# A nanobody against the COQ4 homolog of Rhabditida

Target, the mitochondrial ubiquinone biosynthesis protein COQ4 homolog: MIAAMSEVTVLPSILKKIHSRMENDVEGRVILSKKPRVNESTVDRNYLRSLPDGTFGREYERFLEKLKTSPDNRPPVKYIDDLDLLYVMQRYRETHDFTHTILEMKPNMLGEVTVKYFEAIQLGLPMCISAAIFGGARLGPKHRQLFTTYYLPWIVETAIKCRLFIALDWESRFHLPISDIQKELGFQPFSLDK

Starting nanobody: QVQLVESGGGLVQPRGSLRLSCAASGFTLSEYTMSWYRQAPGKEREMVSTIISLSSYTNYSDSVKGRFTISRDNAKNTVYLHMNSLKPEDTAVYYCNASNRRPTPWGQGTQVTVSS

Folding the sequences together gives this model.
């Protein structure tokens, strides 16, 4: 009960900080103003399929296809009364698969834990922090060794150095190679052969 | 109706310069991400340069980086590709395209030929 009340009071202040960081980004201001959504009605998957291999849009569509899922396969946000803060939470949830695609993290336990660490560092959302810690604890010994040795150092550095992902106009970049977006954001892709 | 008209192509000597123009009608260019593509005979169309709609962020393929500059003039509803230090490998039909989540039709393009 006390822990649940603490989460309720902490979440709005964290969302306000994210909102402020988005307002200080030229693209983030437009995102907050226009409030674009990412769902089955706003994402033209036929267009994405037509894009060249290695482009953000093509690989995002492959991510959705491999999971046999859609852009709006997320539970509704129910507990946020402020419409601007509600939108910040919605944008985070709707861009999570974009983050997987750009970081080249597969939708498996190791990839999901890695993305949750990234999101926890960039956003500070309580649910991201909890998912990162809980997910890390559930890794088997082999995956935990891989994660702590290779993924974690890379993702911590990446999350600190990169531009704020949630502020980006992702939908205007579908046609760009992932490598070009990675350069823009300021990080190197993950590789085990380092 | 959305239209993009490319112009400014021609025959040019190696190391020469050209400025391509892409005039937009039927939509406000500043609301769209604008890209230049090129297609050489027997090759696939490839992205050359992009200017993101609202941020002025610009992107270039490795083959043109440092030689080409994309810019736009919102008052004229026109995007430009300033091409310097042209090489025979730059010979292609150049197309502009607007995108904002959905494809736009391709125009006729403008031919650039760099003599060898």
């Amino acid at each position: 009960m006390i822990a649940a009340m603490s989460e309720v009071t902490v979440l709005p202040s964290i969302l306000k900080k994210i909102h402020s960081r988005m307002e200080n980004d030229v693209e983030g201001r437009v995102i907050l103003s226009k409030k674009p959504r990412v769902n089955e009605s706003t994402v033209d998957r036929n267009y994405l399929r037509s894009l060249p291999d290695g482009t953000f849009g093509r690989e995002y569509e492959r991510f959705l296809e491999k999971l046999k899922t859609s852009p709006d396969n997320r539970p509704p946000v129910k507990y946020i009364d402020d419409l601007d803060l509600l939108y910040v939470m919605q944008r985070y949830r709707e861009t999570h698969d974009f983050t997987h695609t750009i970081l080249e993290m597969k939708p498996n336990m190791l990839g999901e834990v890695t993305v949750k660490y990234f999101e926890a560092i960039q956003l500070g959302l309580p649910m991201c922090i909890s998912a990162a810690i809980f997910g890390g604890a559930r890794l088997g010994p082999k995956h935990r060794q891989l994660f702590t040795t290779y993924y974690l150092p890379w993702i911590v550095e990446t999350a600190i150095k990169c531009r704020l992902f949630i502020a980006l106009d992702w939908e205007s970049r579908f046609h760009l190679p992932i490598s070009d977006i990675q350069k823009e954001l300021g990080f190197q892709p993950f590789s085990l052969d380092k | 109706q959305v239209q993009l008209v490319e112009s400014g192509g021609g025959l040019v000597q190696p190391r020469g310069s050209l400025r391509l123009s892409c005039a937009a009608s039927g939509f406000t260019l500043s609301e769209y991400t604008m890209s230049w593509y090129r297609q050489a005979p027997g090759k696939e169309r490839e992205m050359v340069s992009t200017i993101i709609s609202l941020s002025s962020y610009t992107n270039y393929s490795d083959s043109v980086k440092g030689r080409f500059t994309i810019s736009r003039d919102n008052a004229k509803n026109t995007v430009y590709l300033h091409m310097n230090s042209l090489k025979p490998e730059d010979t292609a039909v150049y197309y502009c395209n607007a995108s904002n989540r959905r494809p736009t039709p391709w125009g006729q393009g403008t031919q650039v030929t760099v003599s060898s």

The site combined helical target residues, including Glu27, Val30, Tyr47, Glu171, Ser172, Asp180 and Glu184, with loop residues such as Arg37, Thr42, Asp44 and Arg173 through Leu176. The nanobody met it mainly through its CDR2 and CDR3 loops. Numbering runs sequentially along each chain and follows no antibody scheme.

All structures here were computer models, and every effect on binding was predicted from them, with nothing measured. Each mutant was built on the baseline, the best design up to that point, and compared with it.

## CDR2 and its helical neighbours

p.Ser55Gln: a far worse binder, by prediction. In CDR2, Ser55 had hydrogen-bonded to the target's Glu27. Glutamine can donate such bonds too, but its longer reach may not have suited the gap. The mutant could not be placed reliably on the target.

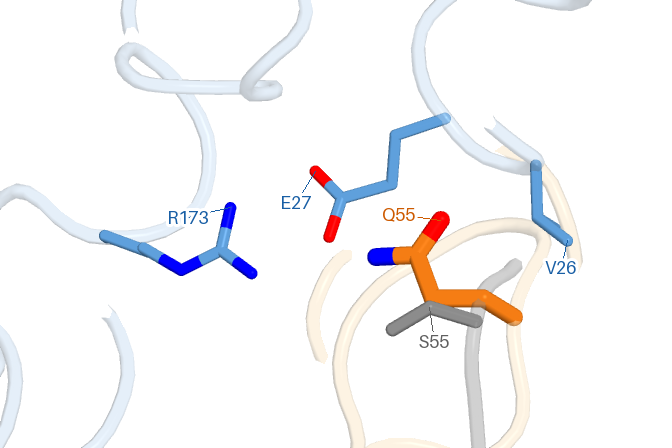
p.Ser55Gln near target Val26, Glu27 and Arg173, with the old side chain gray, the new one orange and target residues blue. The close-ups each come from a single predicted structure, whose polar contacts are dashed; only those that persist from model to model count as bonds in the text.

Introducing p.Thr50His/p.Tyr57Asn brought a decline in predicted binding. Thr50 had hydrogen-bonded to target His175 and rested on Leu176, while Tyr57 lay against target Glu184. No dependable pose emerged, and either added bulk at 50 or the missing ring at 57 could have been responsible.

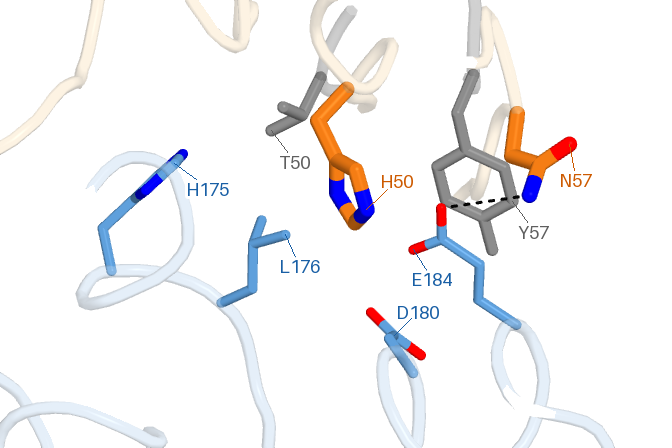
p.Thr50His/p.Tyr57Asn with target His175, Leu176, Asp180 and Glu184.

## Charge in CDR3 and CDR1

For p.Arg102Ser, the binding outlook was likely strongly negative. Arg102 in CDR3 had formed a salt bridge with target Asp44. Serine is short and uncharged, and losing that pairing probably explains why the model found no convincing pose.

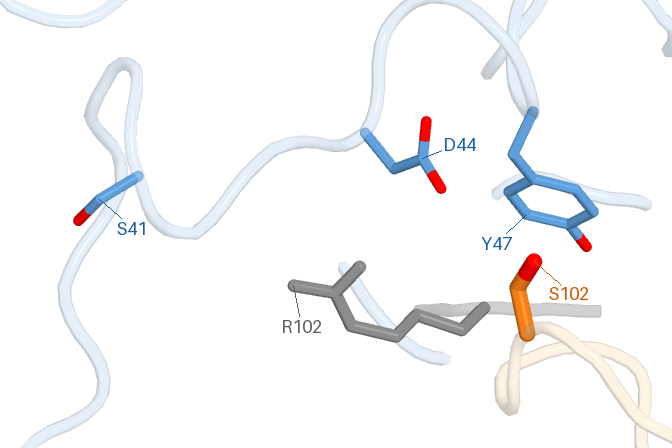
p.Arg102Ser laid onto the baseline pose, with target Ser41, Asp44 and Tyr47.

p.Thr33Asp was predicted to be a much worse binder. Thr33 in CDR1 had only grazed target Ser172 and His175, and the mutant's placement was uncertain. Such light contact explains little, though shielding a carboxylate from water there may have been costly.

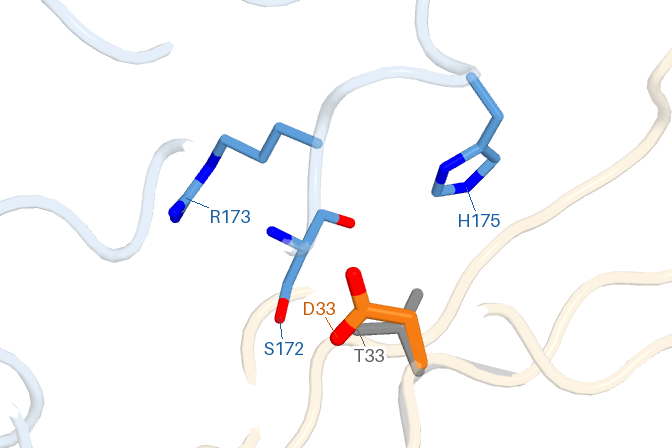
p.Thr33Asp laid onto the baseline pose, with target Ser172, Arg173 and His175.

## The tip of CDR2

Introducing p.Ser55Thr gave a large improvement in predicted binding. Thr55 packed against target Glu27 where serine had made a hydrogen bond. The binder's Leu54 also reached Glu27 and its framework Met47 met target Leu176, although Thr50 lost its bond to His175. An extra methyl group apparently filled space without the length of glutamine. This mutant became the baseline.

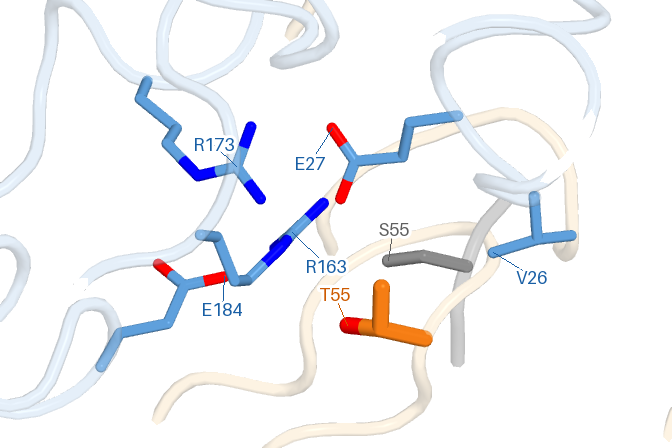
p.Ser55Thr with target Val26, Glu27, Arg163, Arg173 and Glu184.

The outlook for p.Leu54Tyr was likely strongly negative. Leu54 had nestled against Val26, Glu27 and Val30 on a target helix, a good match for an aliphatic side chain. The larger, rigid tyrosine may not have fitted, and no trustworthy pose was found.

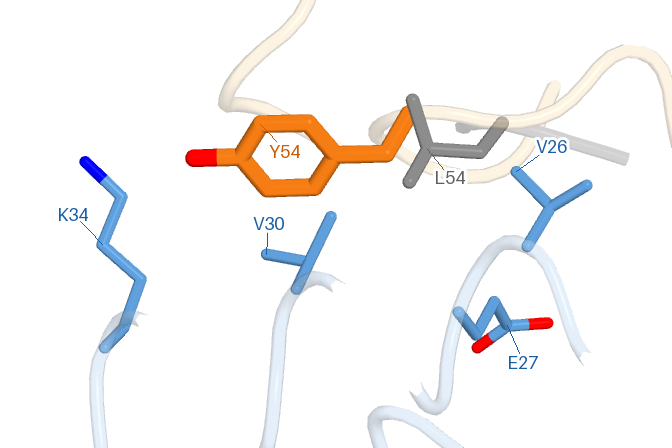
p.Leu54Tyr with target Val26, Glu27, Val30 and Lys34.

## Around target Asp180 and Glu171

p.Asn59Glu/p.Arg101Tyr: a far worse binder in the model. Asn59 in CDR2 had touched and hydrogen-bonded to target Asp180. Arg101 in CDR3 had bonded to the backbone of target Arg37 and formed a salt bridge with Glu171, despite lying near the like-charged Arg91. The pair placed an acid beside an acid and removed a salt bridge, and without a reliable pose these effects could not be separated.

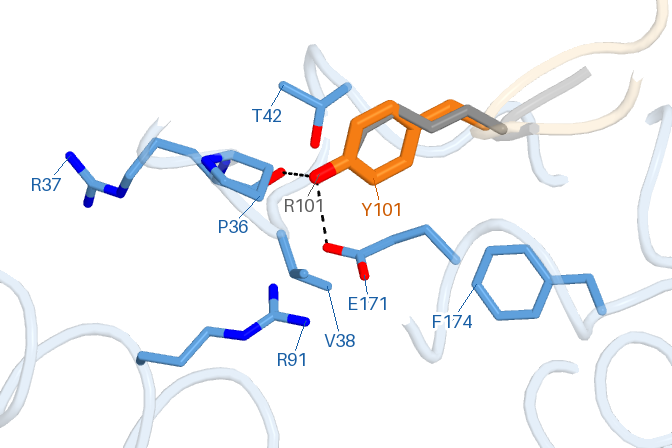
The p.Arg101Tyr replacement with target Arg37, Thr42, Arg91 and Glu171.

Introducing p.Arg101Trp alone led to a decline in predicted binding. The indole spread over target Val38, Thr42, Val43, Glu171 and Phe174, and the binder's Ser99 gained a bond to the Ser172 backbone. However, the Arg37 hydrogen bond and Glu171 salt bridge disappeared. Broader packing seemingly did not make up for the lost polar contacts.

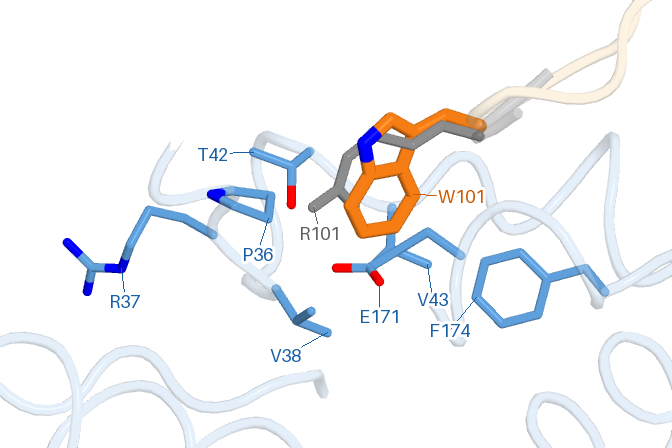
p.Arg101Trp with target Arg37, Val38, Thr42, Val43, Glu171 and Phe174.

For p.Asn59Asp/p.Asn100Asp, the outlook was likely strongly negative. Asn59 had bonded to target Asp180, while Asn100 in CDR3 had merely brushed Glu171 and Ser172. Each replacement put negative charge near a target carboxylate, so repulsion at either position could explain the absence of a credible pose.

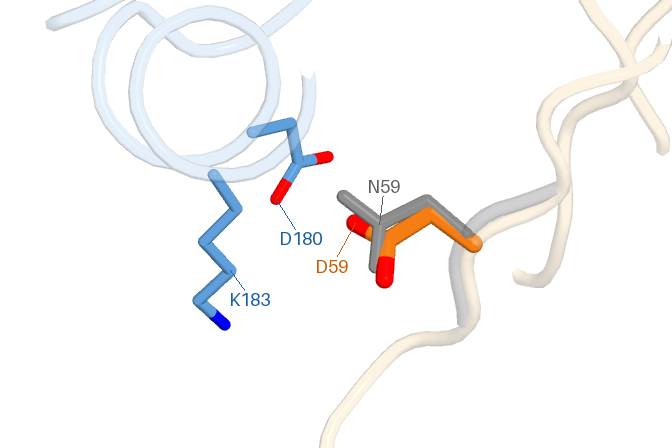
The p.Asn59Asp replacement laid onto the baseline pose, with target Asp180 and Lys183.

## CDR3 between target Tyr47 and Ser172

p.Asn100Ile/p.Pro103Lys was predicted to be a much worse binder. It replaced a marginal contact with target Glu171 and Ser172 and removed the proline resting on target Tyr47. The mutant had no well-defined placement. Either branching at 100 or lost rigidity at 103 may have disturbed the loop.

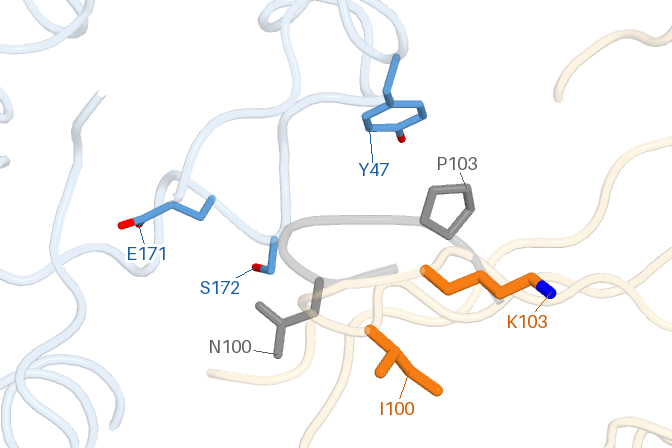
p.Asn100Ile/p.Pro103Lys laid onto the baseline pose, with target Tyr47, Glu171 and Ser172.

Introducing p.Asn100Tyr produced a large improvement in predicted binding. Where asparagine had hardly reached, the ring lay against target Glu171 and Ser172, and the binder's Arg101 gained a backbone-to-backbone hydrogen bond with Glu171. Tyrosine appeared to seat the loop more closely, and it was carried into the new baseline.

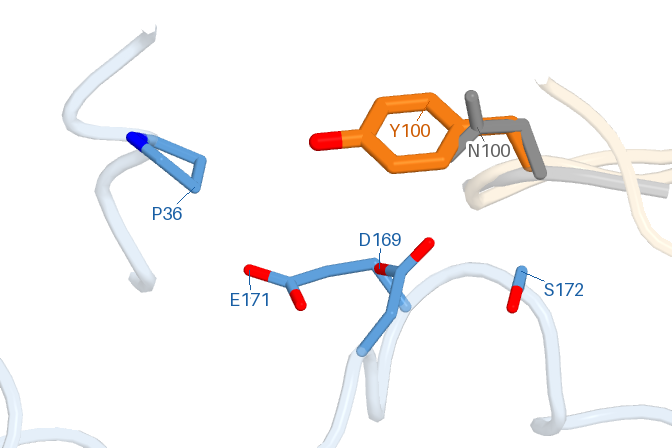
p.Asn100Tyr with target Pro36, Asp169, Glu171 and Ser172.

The outlook for p.Tyr100Phe was likely strongly negative. Phe100 only skimmed target Glu171, and the binder's Thr33 lost its packing and hydrogen bonds with Ser172. Ser99 gained contact with Ser172 and Arg101 a salt bridge to Glu171, evidently too little to compensate. The tyrosine hydroxyl seemed to matter on this polar surface, although no specific partner for it was identified.

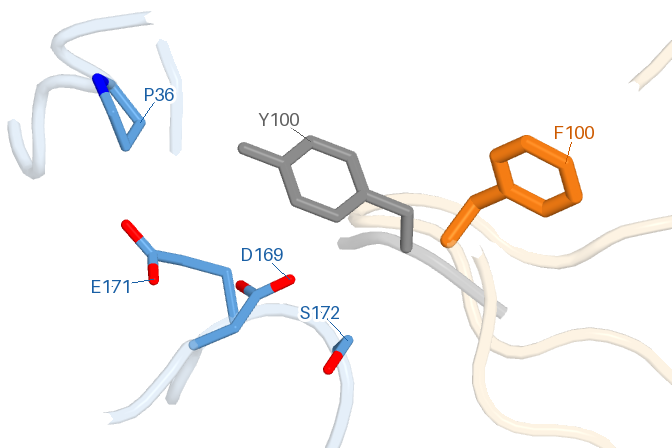
p.Tyr100Phe with target Pro36, Asp169, Glu171 and Ser172.

## The target's His175 loop and adjoining helix

p.Ser99Tyr: essentially no change in predicted binding. Ser99 had touched and hydrogen-bonded to target His175, whereas tyrosine packed across Tyr47, Ser172, Phe174 and His175. The binder lost the His175 bonds from both position 99 and Ser35, along with Arg102's packing on Asp44. Gains and losses presumably cancelled, and the baseline kept serine.

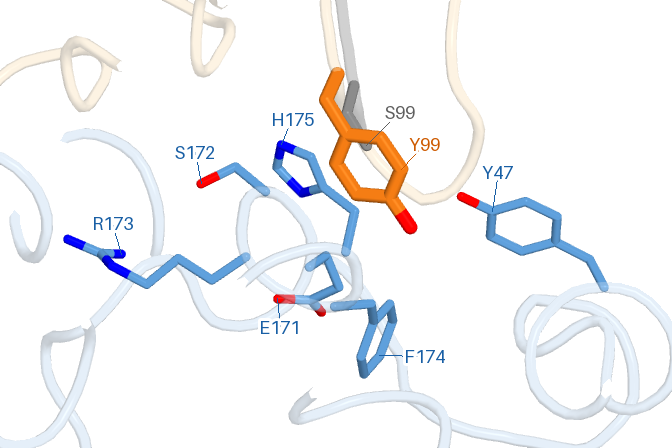
p.Ser99Tyr with target Tyr47, Ser172, Phe174 and His175.

Introducing p.Asn59Gln caused a steep decline in predicted binding. Glutamine still lay against target Asp180, but its hydrogen bond went to that residue's backbone. Since the charge was unchanged, the extra methylene may have spoiled a close geometric fit, though the contacts hardly account for so large a drop.

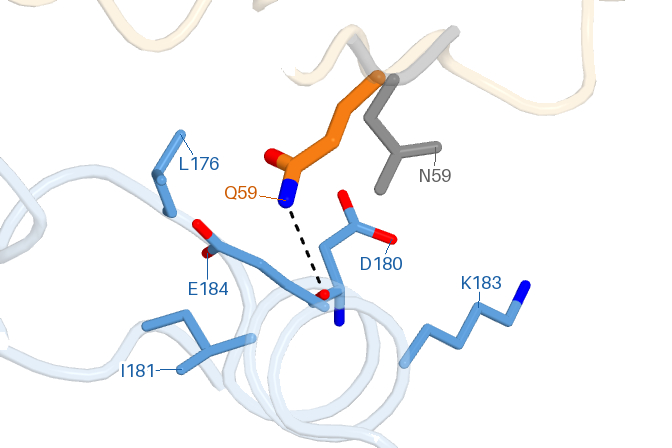
p.Asn59Gln with target Leu176, Asp180, Lys183 and Glu184.

For p.Ser53Pro/p.Ser99Phe, the outlook was likely positive. Ser53 in CDR2 had made no steady contact, and proline just grazed target Glu27 and Ser172. Phe99 exchanged serine's His175 hydrogen bond for packing across Tyr47, Ser172, Phe174 and His175. The binder's Ser35 lost its His175 bond, and Thr33 some contact with Ser172. Because Tyr99 had covered the same residues without benefit, the gain could have come from omitting the hydroxyl, stiffening CDR2, or both. Both replacements entered the baseline.

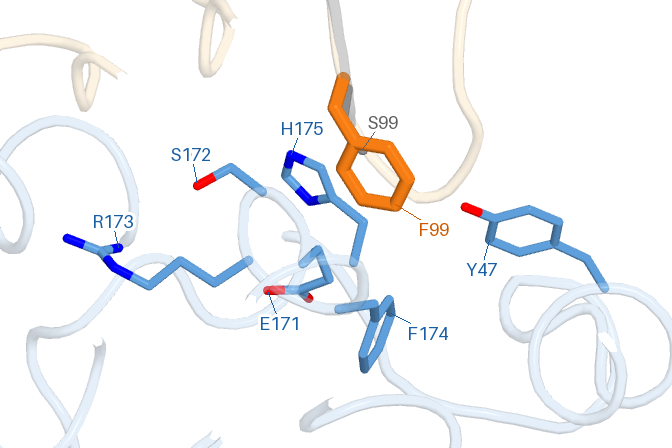
The p.Ser99Phe replacement with target Tyr47, Ser172, Phe174 and His175.

## CDR3 along target Tyr47 and Thr42

p.Pro103Val was predicted to be a worse binder. Valine kept proline's packing on target Tyr47 and added a backbone hydrogen bond to it. The binder's Thr33 also regained contact with Ser172, and Arg101 bridged to Glu171. These contacts do not explain the decline, but proline may have helped hold the loop in shape.

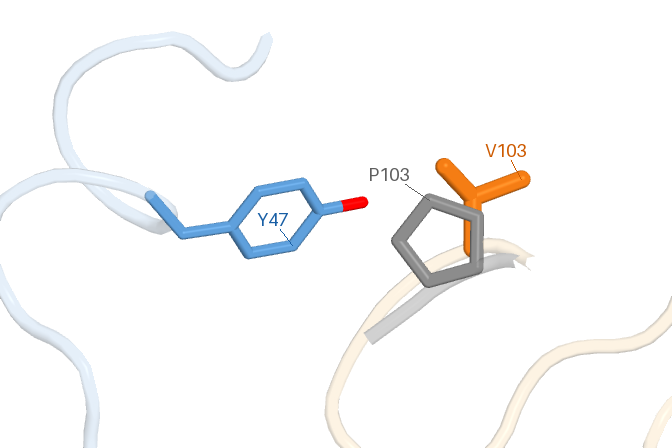
p.Pro103Val with target Tyr47.

Introducing p.Phe99Ala brought a decline in predicted binding. Alanine reached only target His175, giving up Tyr47, Ser172 and Phe174. The binder's Thr33 and Ser35 recovered their hydrogen bonds to Ser172 and His175, respectively, yet the mutant still fell short. This suggested that the ring contributed in its own right, at least alongside Pro53.

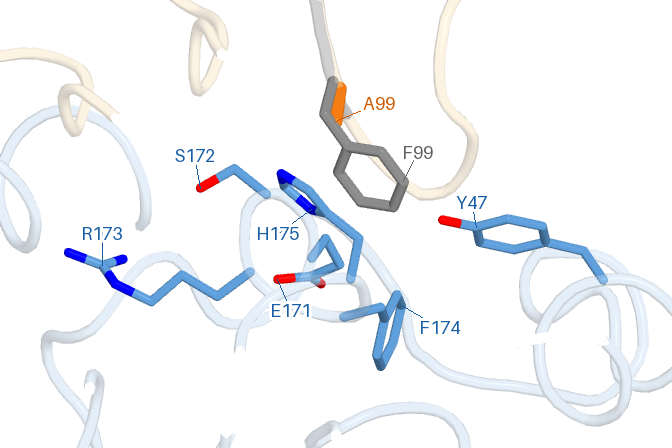
p.Phe99Ala with target Tyr47, Ser172, Phe174 and His175.

The outlook for p.Arg101Tyr was likely neutral. Tyrosine reproduced arginine's hydrogen bond to the target's Arg37 backbone, its packing on Thr42 and Glu171, and its main-chain bond with Glu171. The binder's Thr33 and Arg102 added packing on Ser172 and Asp44, respectively. Positive charge thus seemed dispensable here. That cast suspicion on Glu59 in the earlier p.Asn59Glu/p.Arg101Tyr mutant, although the baseline had since changed. Arg101 was retained.

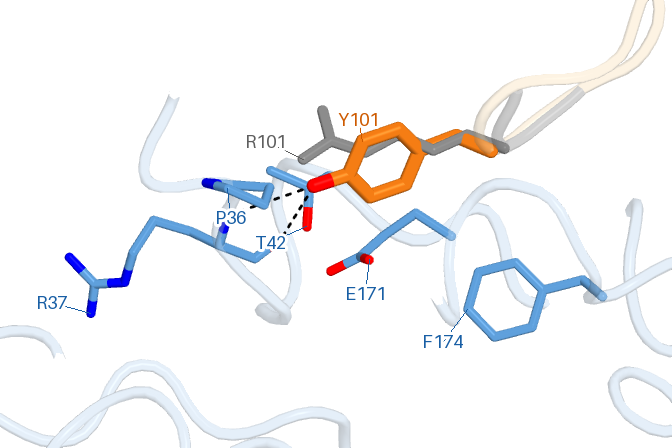
p.Arg101Tyr with target Pro36, Arg37, Thr42, Glu171 and Phe174.

## What this target wants from a binder

The best design carried p.Ser53Pro/p.Ser55Thr/p.Ser99Phe/p.Asn100Tyr. It had a confidently modelled interface and was predicted to bind far better than the starting nanobody.

Its sequence: QVQLVESGGGLVQPRGSLRLSCAASGFTLSEYTMSWYRQAPGKEREMVSTIIPLTSYTNYSDSVKGRFTISRDNAKNTVYLHMNSLKPEDTAVYYCNAFYRRPTPWGQGTQVTVSS

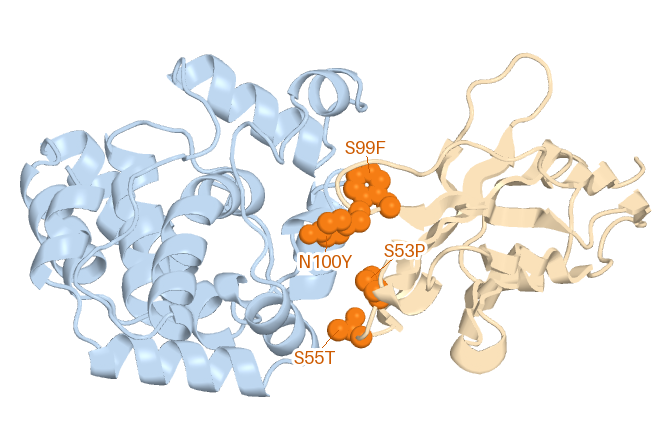
The final complex, with the target pale blue, the binder pale orange and side chains that differ from the start as orange spheres.

In CDR3, the predictions favored Phe99 across the target's Tyr47, Phe174 and His175, and Tyr100, hydroxyl included, against Glu171 and Ser172. Position 101 did best with a side chain that hydrogen-bonded to the Arg37 backbone, either arginine or tyrosine. Arg102 was preferred opposite Asp44, and Pro103 on Tyr47.

In CDR2, they favored compact side chains: Leu54 against the target's Val26 and Val30, Thr55 against Glu27, and Asn59 against Asp180. Pro53 was gained only together with Phe99, so its own contribution remained unknown.

The predictions argued against glutamine at binder positions 55 or 59, tyrosine at 54, tryptophan at 101 and aspartate at 33. New acids near target Asp180 or Glu171 also looked unpromising, though they were tried only in combination. Extra contacts were a poor guide on their own, as added packing could come at the cost of a hydrogen bond.